# Review of an antibody Fv against a bacterial peptidyl-prolyl cis-trans isomerase

The target is a bacterial peptidyl-prolyl cis-trans isomerase, an enzyme that helps proteins fold by flipping the peptide bond before proline. The site poses a mixed chemical problem. Its floor is greasy, built from aromatic rings, prolines and small aliphatic residues, while its rim carries several positive charges. A binder has to fill the first and answer the second without letting either spoil the other.

Target sequence: MAAAPTTEKLPSGVIVEHVTQGTGAQPAADDVVKVNYRGTLPNGTEFDSSAKHGGPATFPLNRVIPCWTQGVQKMKVGGKAKLTCPAATAYGERGVGPIPPNTDLTFEVELVGIVK

Starting design, VH and VL: VH: EVKLHQSGAELVNPGASVKISCKAPGYFPDRGDIEWVKQRPGHGLEWIGEIIIYNGETNYNEKFKDKATFTADTSSNTAYMQLSSLTSDDSAVYYCAKLGFLYWGQGTTVTVSS VL: DIELTQSPSSMYASLGERVTITCKASQDVSNKVNWFQQKPGKSPKTLIYHTKILLDGVPSRFSGSGSGQDYSLIISSLEFEDMGIYYCLQYYDSPPTFGGGTKLELK

Here is the predicted structure of the unmutated complex.
């Protein structure tokens, strides 16, 4: 199923839209991943990207918002996906910085690798 | 590259208070966990506690709950630690760290004078 | 609190030597152990996450291993820049706790 685009809706409401299926390893919740990403608000405004920080970023999957913990585990290395994050799986009622309260987020994510 | 920037060194009198800042880069999607650690000369490292910047939730090591108070400014992605009722035992280097101690600040030296 | 006992507390080693530093936990910590290097006057630098995951920019001569209560940091061939103090950390249970450190000096 490496070439077919698919969309998965998780029990939490997180939506994973596979833009490009990866062919490499699939991360588990306790893995550390290296990603390119771009985060946008509902109106399309970018609030962050890995490019702003000089290139791919490294995250332990158990130290990120629930949307990413759940959604990135559905990806394989080399893949690109669009994650739709309900506010409850992101920054909730309080928000943070440029992200308002109760705001659903979109992330474009490329899984570059799993740190070994 | 993740860089945490801490406020500068402090020389303070016994009984006073000091407030240390830790500015984190705005990496989303992290949860905003900031860890605080104490290191005294000739001693190891001790975890003071943590704060989640985005909701203000705190978790203190029992040993430090009457010494340290955490706050955060979500708009600037900055965490603060206030140390109160300073004694010579509080003279140390204080670090902040994030993403489960993957990245560390440069440290803030606090010296409590006689 | 979970106690971490590092061995040795200090050691001398020669360039090119294989170095092993151990960290023993007072209970099973389910591989939730990190390793840090600290050079004089500098902040800690994380080398190893979750027992064996080597972070970007850390030389491949570093590796980690272990399970349960017993964990090791290994330097396969010691280099001059490897001098410093090495710490383990458990993050299995609150409060997270650090080992007492291992000072590594060149002969």
């Amino acid at each position: 199923m490496a070439a077919a685009p698919t969309t998965e809706k998780l029990p939490s409401g997180v939506i994973v839209e596979h833009v490009t299926q990866g062919t490499g390893a699939q991360p588990a919740a306790d893995d550390v991943v290296k990603v390119n990403y771009r985060g946008t608000l509902p109106n399309g405004t970018e609030f962050d990207s890995s490019a702003k920080h000089g290139g791919p970023a490294t995250f332990p999957l158990n130290r990120v918002i629930p949307c990413w913990t759940q959604g990135v585990q559905k990806m394989k290395v080399g893949g690109k996906a669009k994650l739709t994050c309900p506010a409850a799986t992101a920054y909730g009622e309080r928000g943070v910085g440029p992200i308002p309260p109760n705001t659903d987020l979109t992330f474009e994510v490329e899984l570059v690798g799993i740190v070994k | 590259e993740v860089k945490l920037h801490q406020s500068g060194a402090e020389l303070v009198n016994p009984g006073a208070s000091v407030k240390i800042s830790c500015k984190a880069p705005g990496y989303f999607p992290d949860r905003g966990d900031i860890e605080w650690v104490k290191q005294r000369p000739g001693h190891g490292l001790e975890w003071i506690g943590e704060i989640i910047i985005y909701n203000g939730e705190t978790n203190y090591n029992e040993k430090f709950k009457d010494k340290a108070t955490f706050t955060a400014d979500t708009s600037s992605n900055t965490a603060y630690m206030q140390l109160s009722s300073l004694t010579s035992d509080d003279s140390a280097v204080y670090y902040c760290a994030k993403l489960g101690f993957l990245y560390w600040g440069q440290g803030t030296t606090v010296t409590v004078s006689s | 609190d979970i106690e971490l006992t590092q061995s040795p507390s200090s050691m001398y080693a020669s360039l090119g030597e294989r170095v092993t530093i151990t960290c023993k936990a007072s209970q099973d910590v389910s591989n939730k152990v990190n390793w840090f290097q600290q050079k004089p006057g500098k902040s800690p630098k994380t080398l190893i996450y979750h027992t064996k995951i080597l972070l970007d920019g850390v030389p491949s001569r570093f590796s980690g291993s272990g399970s349960g209560q017993d964990y090791s940091l290994i330097i396969s061939s010691l280099e001059f820049e490897d001098m410093g103090i090495y710490y383990c950390l458990q993050y299995y249970d609150s409060p997270p706790t650090f080992g007492g450190g291992t000072k590594l000096e060149l002969k």

Numbering runs sequentially along each chain. Both the structures and the binding outcomes described here are computed estimates, drawn from predicted interfaces; nobody has measured them.

In the starting design, CDR-H1 of VH does much of the work. Y27, F28 and P29 cover target residues such as H53, F47, Y91, F59 and W68, while D33 and E35 form salt bridges with target R63. CDR-H3 adds L99 and L102 against target F59 and P60. VL contributes Y49 on target V32 and P60, I53 on V32 and V115, and D56 in a salt bridge with K34.

## VH R31->E, Y54->R and G100->A

The first mutant combines these three mutations and is predicted to bind worse than the starting design, which remains the working design. In CDR-H1, R31 sits close to target R63, an unfavorable pairing of like charges. E31 removes that clash and keeps the backbone hydrogen bond and the packing on R63 and V64, but no salt bridge appears. In CDR-H2, Y54 packs on target Y91 and V96 and its backbone bonds to R94; R54 keeps only the Y91 contact. G100, in CDR-H3, touches R63 only lightly, and A100 has no steady contact. The lost Y54 contacts may outweigh the relief at position 31, but the three mutations cannot be separated here.

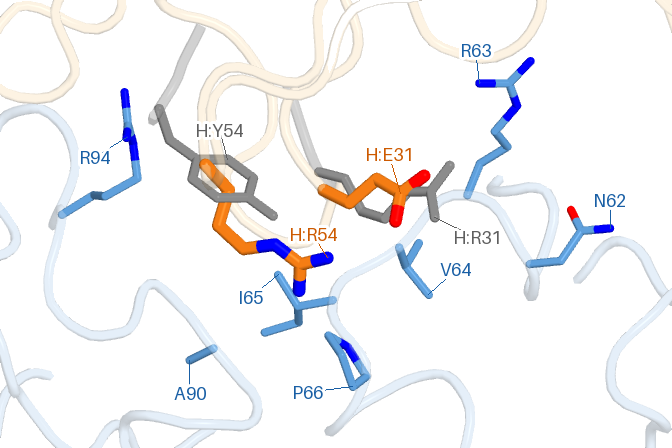
Close-up of VH R31->E and Y54->R near target R63, V64, P66 and R94, with the old side chains gray, the new ones orange and the target residues blue. Here and below, any dashes link polar atoms that lie close in one sampled model; a bond that most other predictions lack is treated as absent in the text.

## VH Y54->R

Alone on the starting design, this mutation is also predicted to be deleterious, and the working design does not change. The R54 side chain hydrogen-bonds to the backbone of target A88 and A90, still packs on Y91, and keeps its backbone bond to R94. What goes is the packing on V96, along with the contact between VH Y27 and target A57. The trade is mixed, so the contacts explain the result only in part; lost packing may count for more than the new polar bonds in this context.

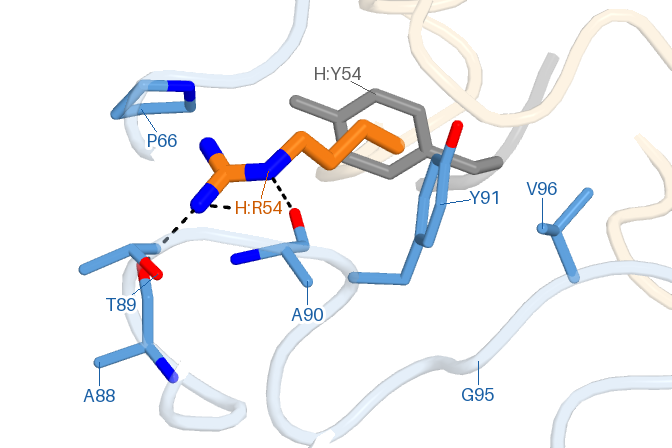
Close-up of VH Y54->R beside target A88, A90, Y91 and V96.

## VH R31->E, Y54->R and L102->M

This mutant ranks better than the starting design and becomes the working design, so E31, R54 and M102 are all carried forward. E31 now forms a salt bridge with target R63 while keeping its backbone bond and packing. R54 packs on P66 and Y91, and its side chain bonds to the backbone of A90. M102, in CDR-H3, packs on P60 just as L102 does. Elsewhere, the backbone of VH G26 gains a bond to H53 and D33 packs on R63, while the backbone bonds from positions 54 and 55 to R94 disappear. Replacing a like charge with an opposite one beside R63 is a reasonable partial explanation, though the gain belongs to the combination.

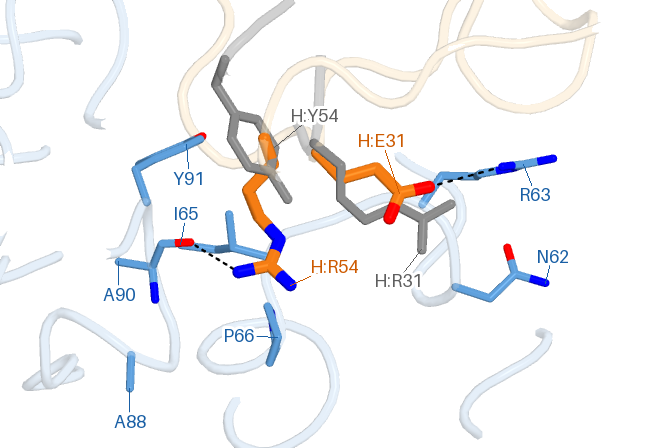
Close-up of VH Y54->R and R31->E near target R63, P66, A90 and Y91.

## VH E31->Q

Computed binding goes down with this single mutation, and E31 stays. Q31 is nearly the same size as E31 and keeps the backbone bond to target R63 and the packing on R63 and V64, but the salt bridge is gone. The salt bridge from VH E50 to R63 is lost too, as are the G26 bond to H53 and the D33 packing on R63. Two small gains, a backbone bond from F28 to Y91 and a hydrogen bond from VL Y49 to N62, do not make up the difference. The likely reason is charge: a neutral amide cannot pair with R63 as a carboxylate does.

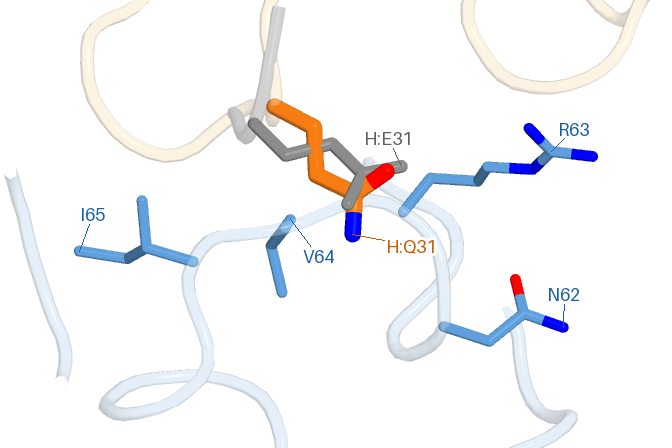
Close-up of VH E31->Q beside target R63 and V64.

## VH Y27->W, F28->Y and D30->Y

With these three CDR-H1 mutations together, the mutant ranks far worse than the working design and is set aside. The direct contacts look surprisingly healthy. W27 hydrogen-bonds to target H53 and still packs on H53 and F59, though not on A57. Y28 keeps all of F28's packing and adds a backbone bond to Y91, and Y30 keeps the backbone bond that D30 makes to Y91. The clearest loss is next door, where E31 no longer forms its salt bridge with R63. That may contribute, but the contacts do not account for so large a drop, and no single mutation can be blamed.

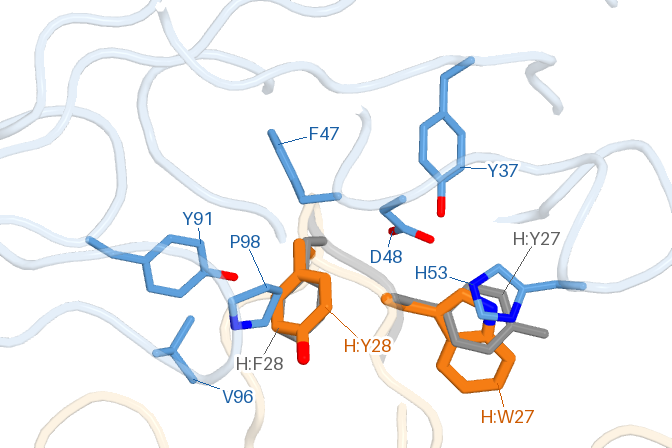
Close-up of VH F28->Y and Y27->W near target F47, H53, Y91 and P98.

## VH N55->I

This CDR-H2 mutation is inferior by the score, so N55 is retained. Neither residue does much directly: N55 only grazes target R94, and so does I55. The neighboring R54 even picks up packing on I65. A greasy side chain beside a charged arginine is a poor match in polarity, which may be part of the reason, but the contacts offer little more.

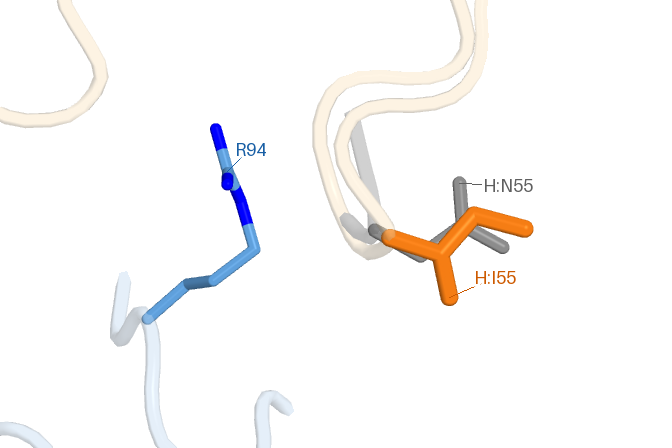
Close-up of VH N55->I beside target R94.

## VH L99->F

The L99->F mutant is predicted to bind better, and F99 joins the working design. In CDR-H3, L99 packs on target F59 and P60; F99 holds both and reaches R63 as well. VL H50 also gains packing and a hydrogen bond with target D30. A larger, aromatic side chain plausibly suits this patch of ring, proline and arginine better than leucine does.

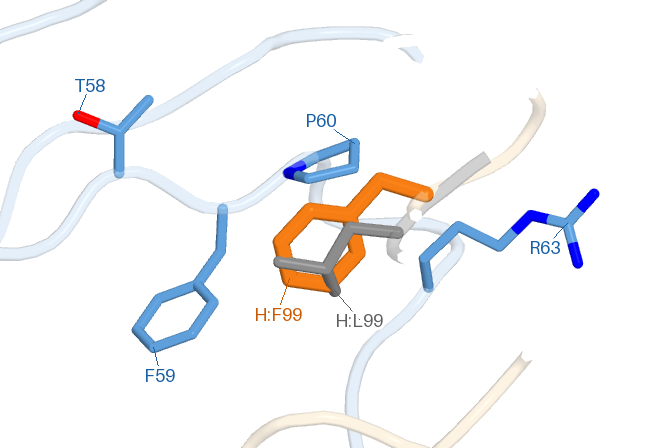
Close-up of VH L99->F against target F59, P60 and R63.

## VL K52->E

In CDR-L2, this mutation is predicted to be deleterious, and K52 stays. K52 lies near target K116 but hardly contacts it, and E52 makes no steady contact at all. Simple charge matching would favor an acid near a lysine, yet no salt bridge forms. The contacts do not explain the lower ranking.

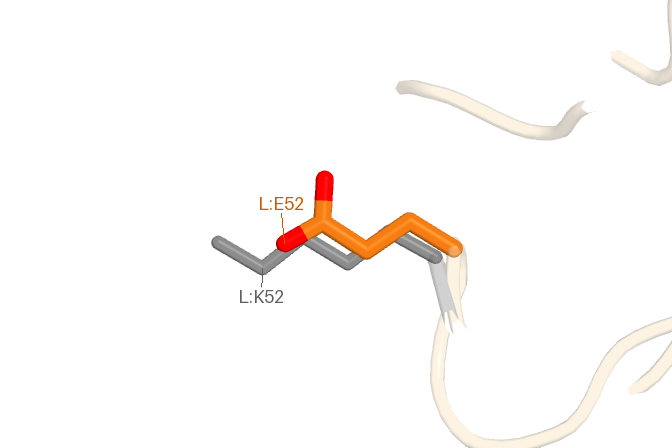
Close-up of VL K52->E, with no target residue near enough to be drawn.

## VH G26->A and E50->D, with VL I53->D

Computed binding falls far below that of the working design when these three mutations are combined, and none is kept. Beforehand, VH G26 lightly touches target D48 and H53, VH E50 forms a salt bridge with R63, and VL I53 packs on V115 and K116. Afterward, the model cannot place any of the three new residues reliably, so their contacts cannot be read. Putting a charged aspartate where isoleucine makes greasy contacts is one plausible fault, but the combination leaves the blame unassigned.

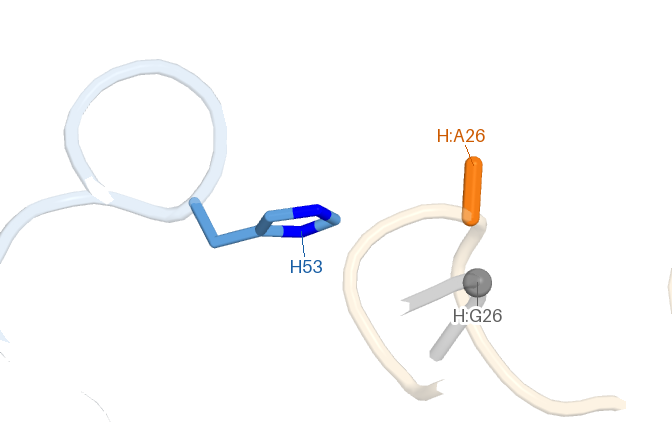
Close-up of VH G26->A, laid onto the earlier design's pose, near target H53.

## VH M102->W

This CDR-H3 mutant ranks far worse, leaving M102 in the working design. M102 packs on target V32 and P60. W102 keeps both and adds T58, so its own contacts improve. The losses are elsewhere: VH Y27 no longer packs on A57, and VL H50 loses its packing and hydrogen bond with target D30. Tryptophan's bulk may disturb the surrounding fit, a cost that one extra contact does not repay.

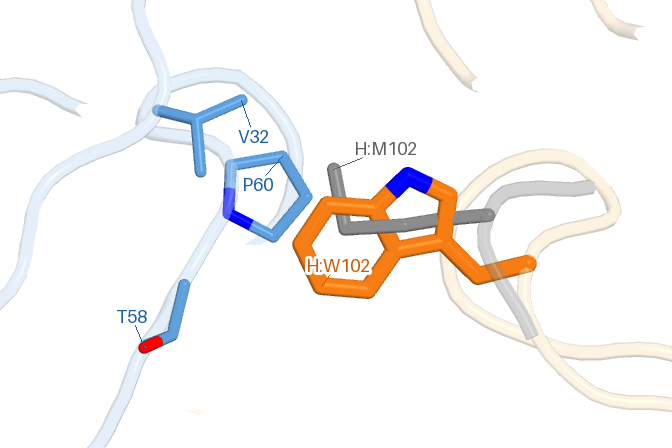
Close-up of VH M102->W against target V32, T58 and P60.

## VL P96->L

Here the mutant is superior by the score, and L96 is carried forward. Position 96 lies in CDR-L3, and neither the proline nor the leucine makes a steady contact with the target. Any benefit would therefore have to be indirect, and the contacts do not show how it arises.

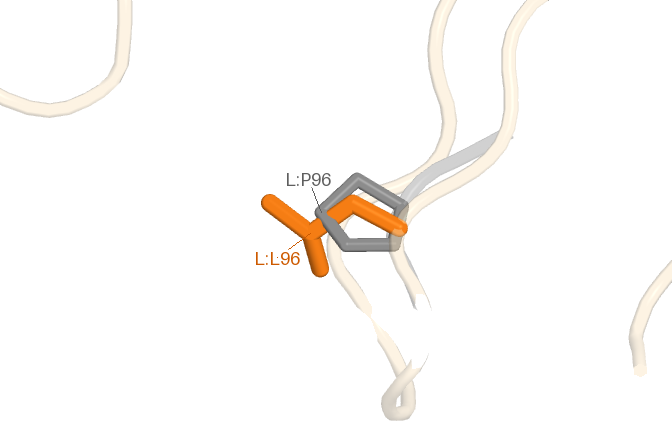
Close-up of VL P96->L, with no target residue near enough to be drawn.

## VH F99->N

Changing F99 to asparagine makes the design rank worse, so F99 remains. F99 packs on target F59 and P60, whereas N99 keeps only P60. VH D30 moves onto F59 but gives up its backbone bond to Y91, and packing is lost between P29 and V64 and between R54 and P66. The probable reason is that a small polar side chain cannot replace an aromatic ring against greasy neighbors.

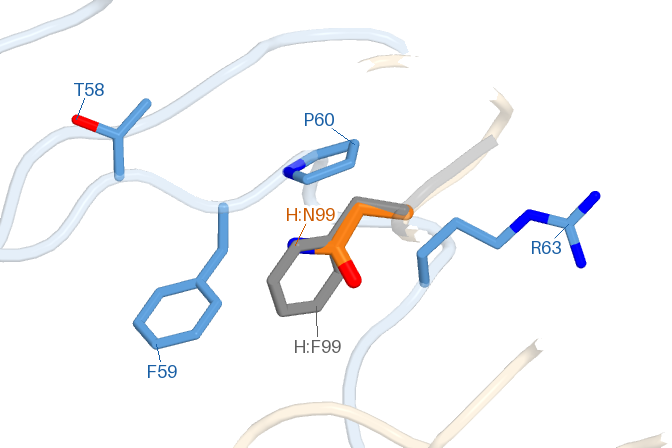
Close-up of VH F99->N near target F59, P60 and R63.

## VH R54->E

Reversing the charge at this CDR-H2 position is predicted to make binding far worse, and R54 stays. R54 packs on target I65, P66, A90 and Y91, and its side chain bonds to the backbone of A90. E54 retains only the Y91 packing. The backbones of E54 and N55 both gain bonds to R94, but M102 loses its contact with V32. Glutamate is shorter than arginine, which probably explains much of the lost coverage, and it forms no salt bridge in return.

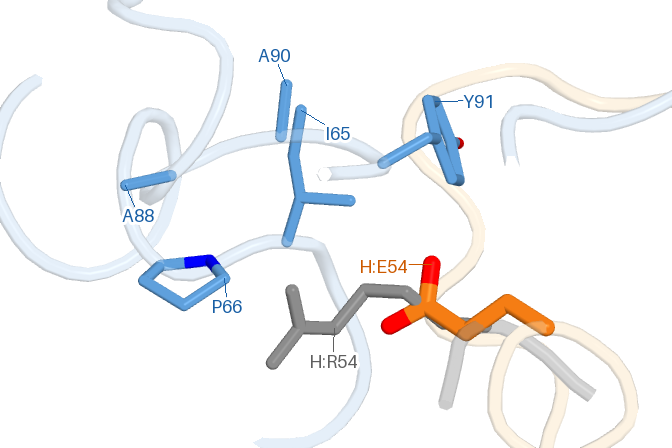
Close-up of VH R54->E near target I65, P66, A90 and Y91.

## VH G26->S

Even this small mutation at the start of CDR-H1 ranks far worse than the working design, which keeps G26. The backbone of G26 hydrogen-bonds to target H53. The model gives no dependable placement for S26, so that bond can no longer be counted on. There may be little room for any side chain here.

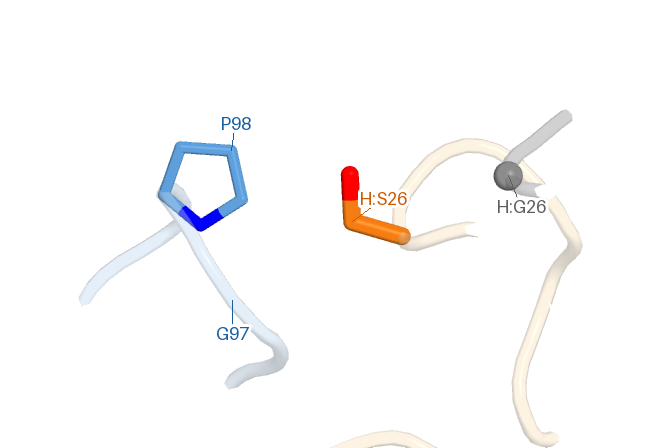
Close-up of VH G26->S near target G97 and P98.

## VL Y49->R

The Y49->R mutant is far inferior by the score, and Y49 is kept. This framework tyrosine packs on target V32 and P60 and hydrogen-bonds to N62. R49 holds V32, and its side chain finds a bond to the backbone of target D30, but the P60 and N62 contacts vanish. In VH, G26 loses its bond to H53, D30 its bond to Y91, and P29 its packing on V64. A flexible charged chain is probably a poor substitute for an aromatic ring that also offers a polar group.

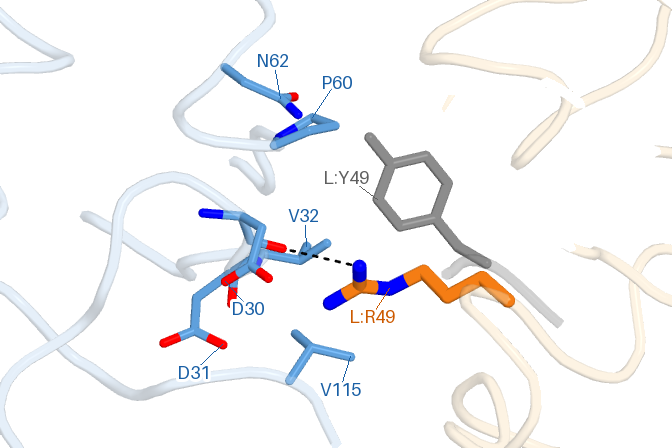
Close-up of VL Y49->R near target D30, V32, P60 and N62.

## VH P29->W

Computed binding drops sharply with this CDR-H1 mutation, so P29 stays. Locally, W29 seems to gain: it keeps the packing on target Y37, F59, V64 and W68 and the backbone bond to I65, then adds packing on A57 and a hydrogen bond to Y37. N55 also gains contacts with R94. However, VH Y27 loses A57 and F59, and G26 loses its bond to H53. The larger ring system may be crowding out its neighbors.

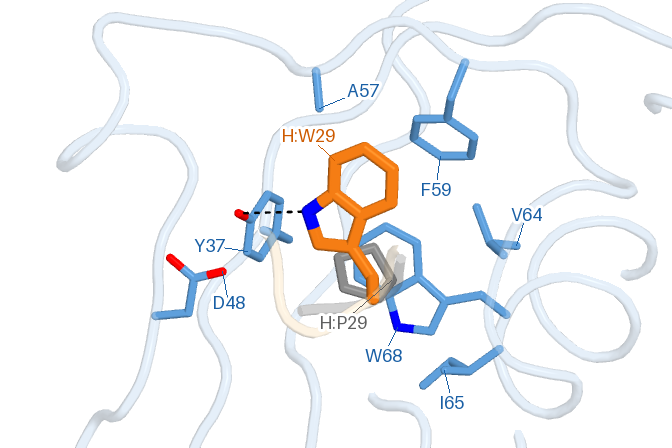
Close-up of VH P29->W among target Y37, A57, F59 and W68.

## VH G26->A, D33->P and M102->L

These three mutations together are predicted to be strongly deleterious, and the working design is unchanged. D33 packs on target R63 and forms a salt bridge with it; P33 barely reaches it. A26 loses the backbone bond to H53, and L102 keeps P60 but not V32. E31 also loses its packing and salt bridge with R63, and D30 its backbone bond to Y91. Proline has no charge to offer R63, a likely contributor, though the drop cannot be divided among the three.

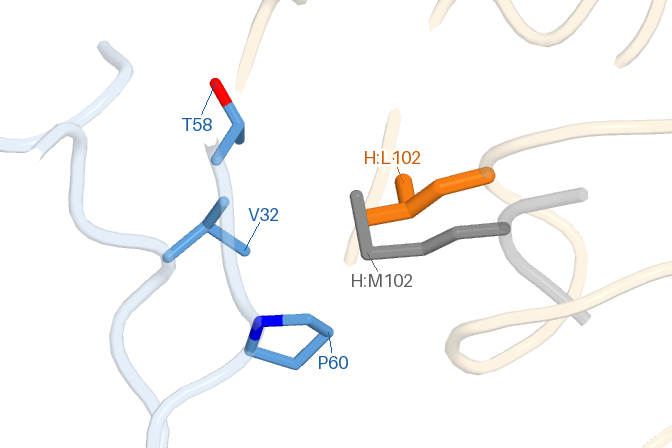
Close-up of VH M102->L against target V32, T58 and P60.

## The overall best design

The best design is the starting Fv with VH R31->E, Y54->R, L99->F and L102->M, plus VL P96->L. It is predicted to bind far better than the starting design.

Final design, VH and VL: VH: EVKLHQSGAELVNPGASVKISCKAPGYFPDEGDIEWVKQRPGHGLEWIGEIIIRNGETNYNEKFKDKATFTADTSSNTAYMQLSSLTSDDSAVYYCAKFGFMYWGQGTTVTVSS VL: DIELTQSPSSMYASLGERVTITCKASQDVSNKVNWFQQKPGKSPKTLIYHTKILLDGVPSRFSGSGSGQDYSLIISSLEFEDMGIYYCLQYYDSPLTFGGGTKLELK

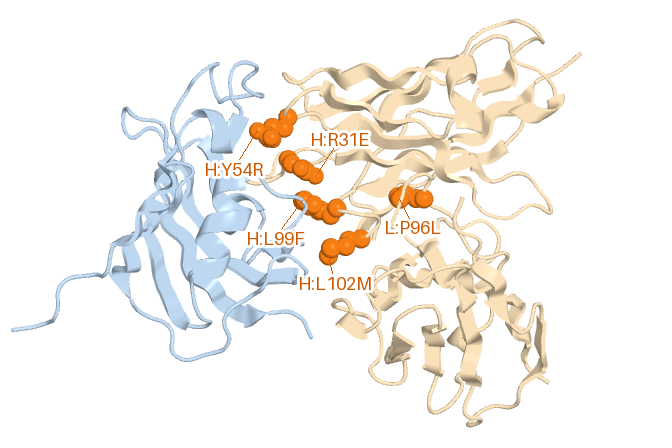
The whole final complex, with the target pale blue, the binder pale orange and the side chains that differ from the start shown as orange spheres.

## What this target wants from a binder

The predictions favor surrounding target R63 with acids. VH E31, D33, E35 and E50 all pair with it in the final model. The clearest evidence is at position 31, where losing only the charge lowers the ranking; the changes at 33 and 50 came in combinations.

They also favor well-fitted greasy contacts over sheer size. At VH 99, phenylalanine ranks above both leucine and asparagine against F59 and P60. At VH 102, methionine suits V32 and P60 better than tryptophan, while its advantage over leucine is never isolated. VH P29 and VL Y49 are best left alone, and VH G26 should stay glycine: serine alone fares badly, and alanine appears only in losing combinations. Y27, F28 and D30 were changed only together, so keeping them is the cautious choice.

VH 54 depends on its surroundings. Arginine ranks worse than tyrosine in the starting design, yet it belongs to the improved combination with E31 and M102, where glutamate is a poor replacement. Nearby, N55 is preferred to isoleucine. On VL, keeping K52 and L96 is favored by the score, but the contacts explain neither preference.

Above all, the predictions advise against judging a mutation by its own new contacts. Both single tryptophan mutations add contacts where they sit, lose others nearby and rank far worse.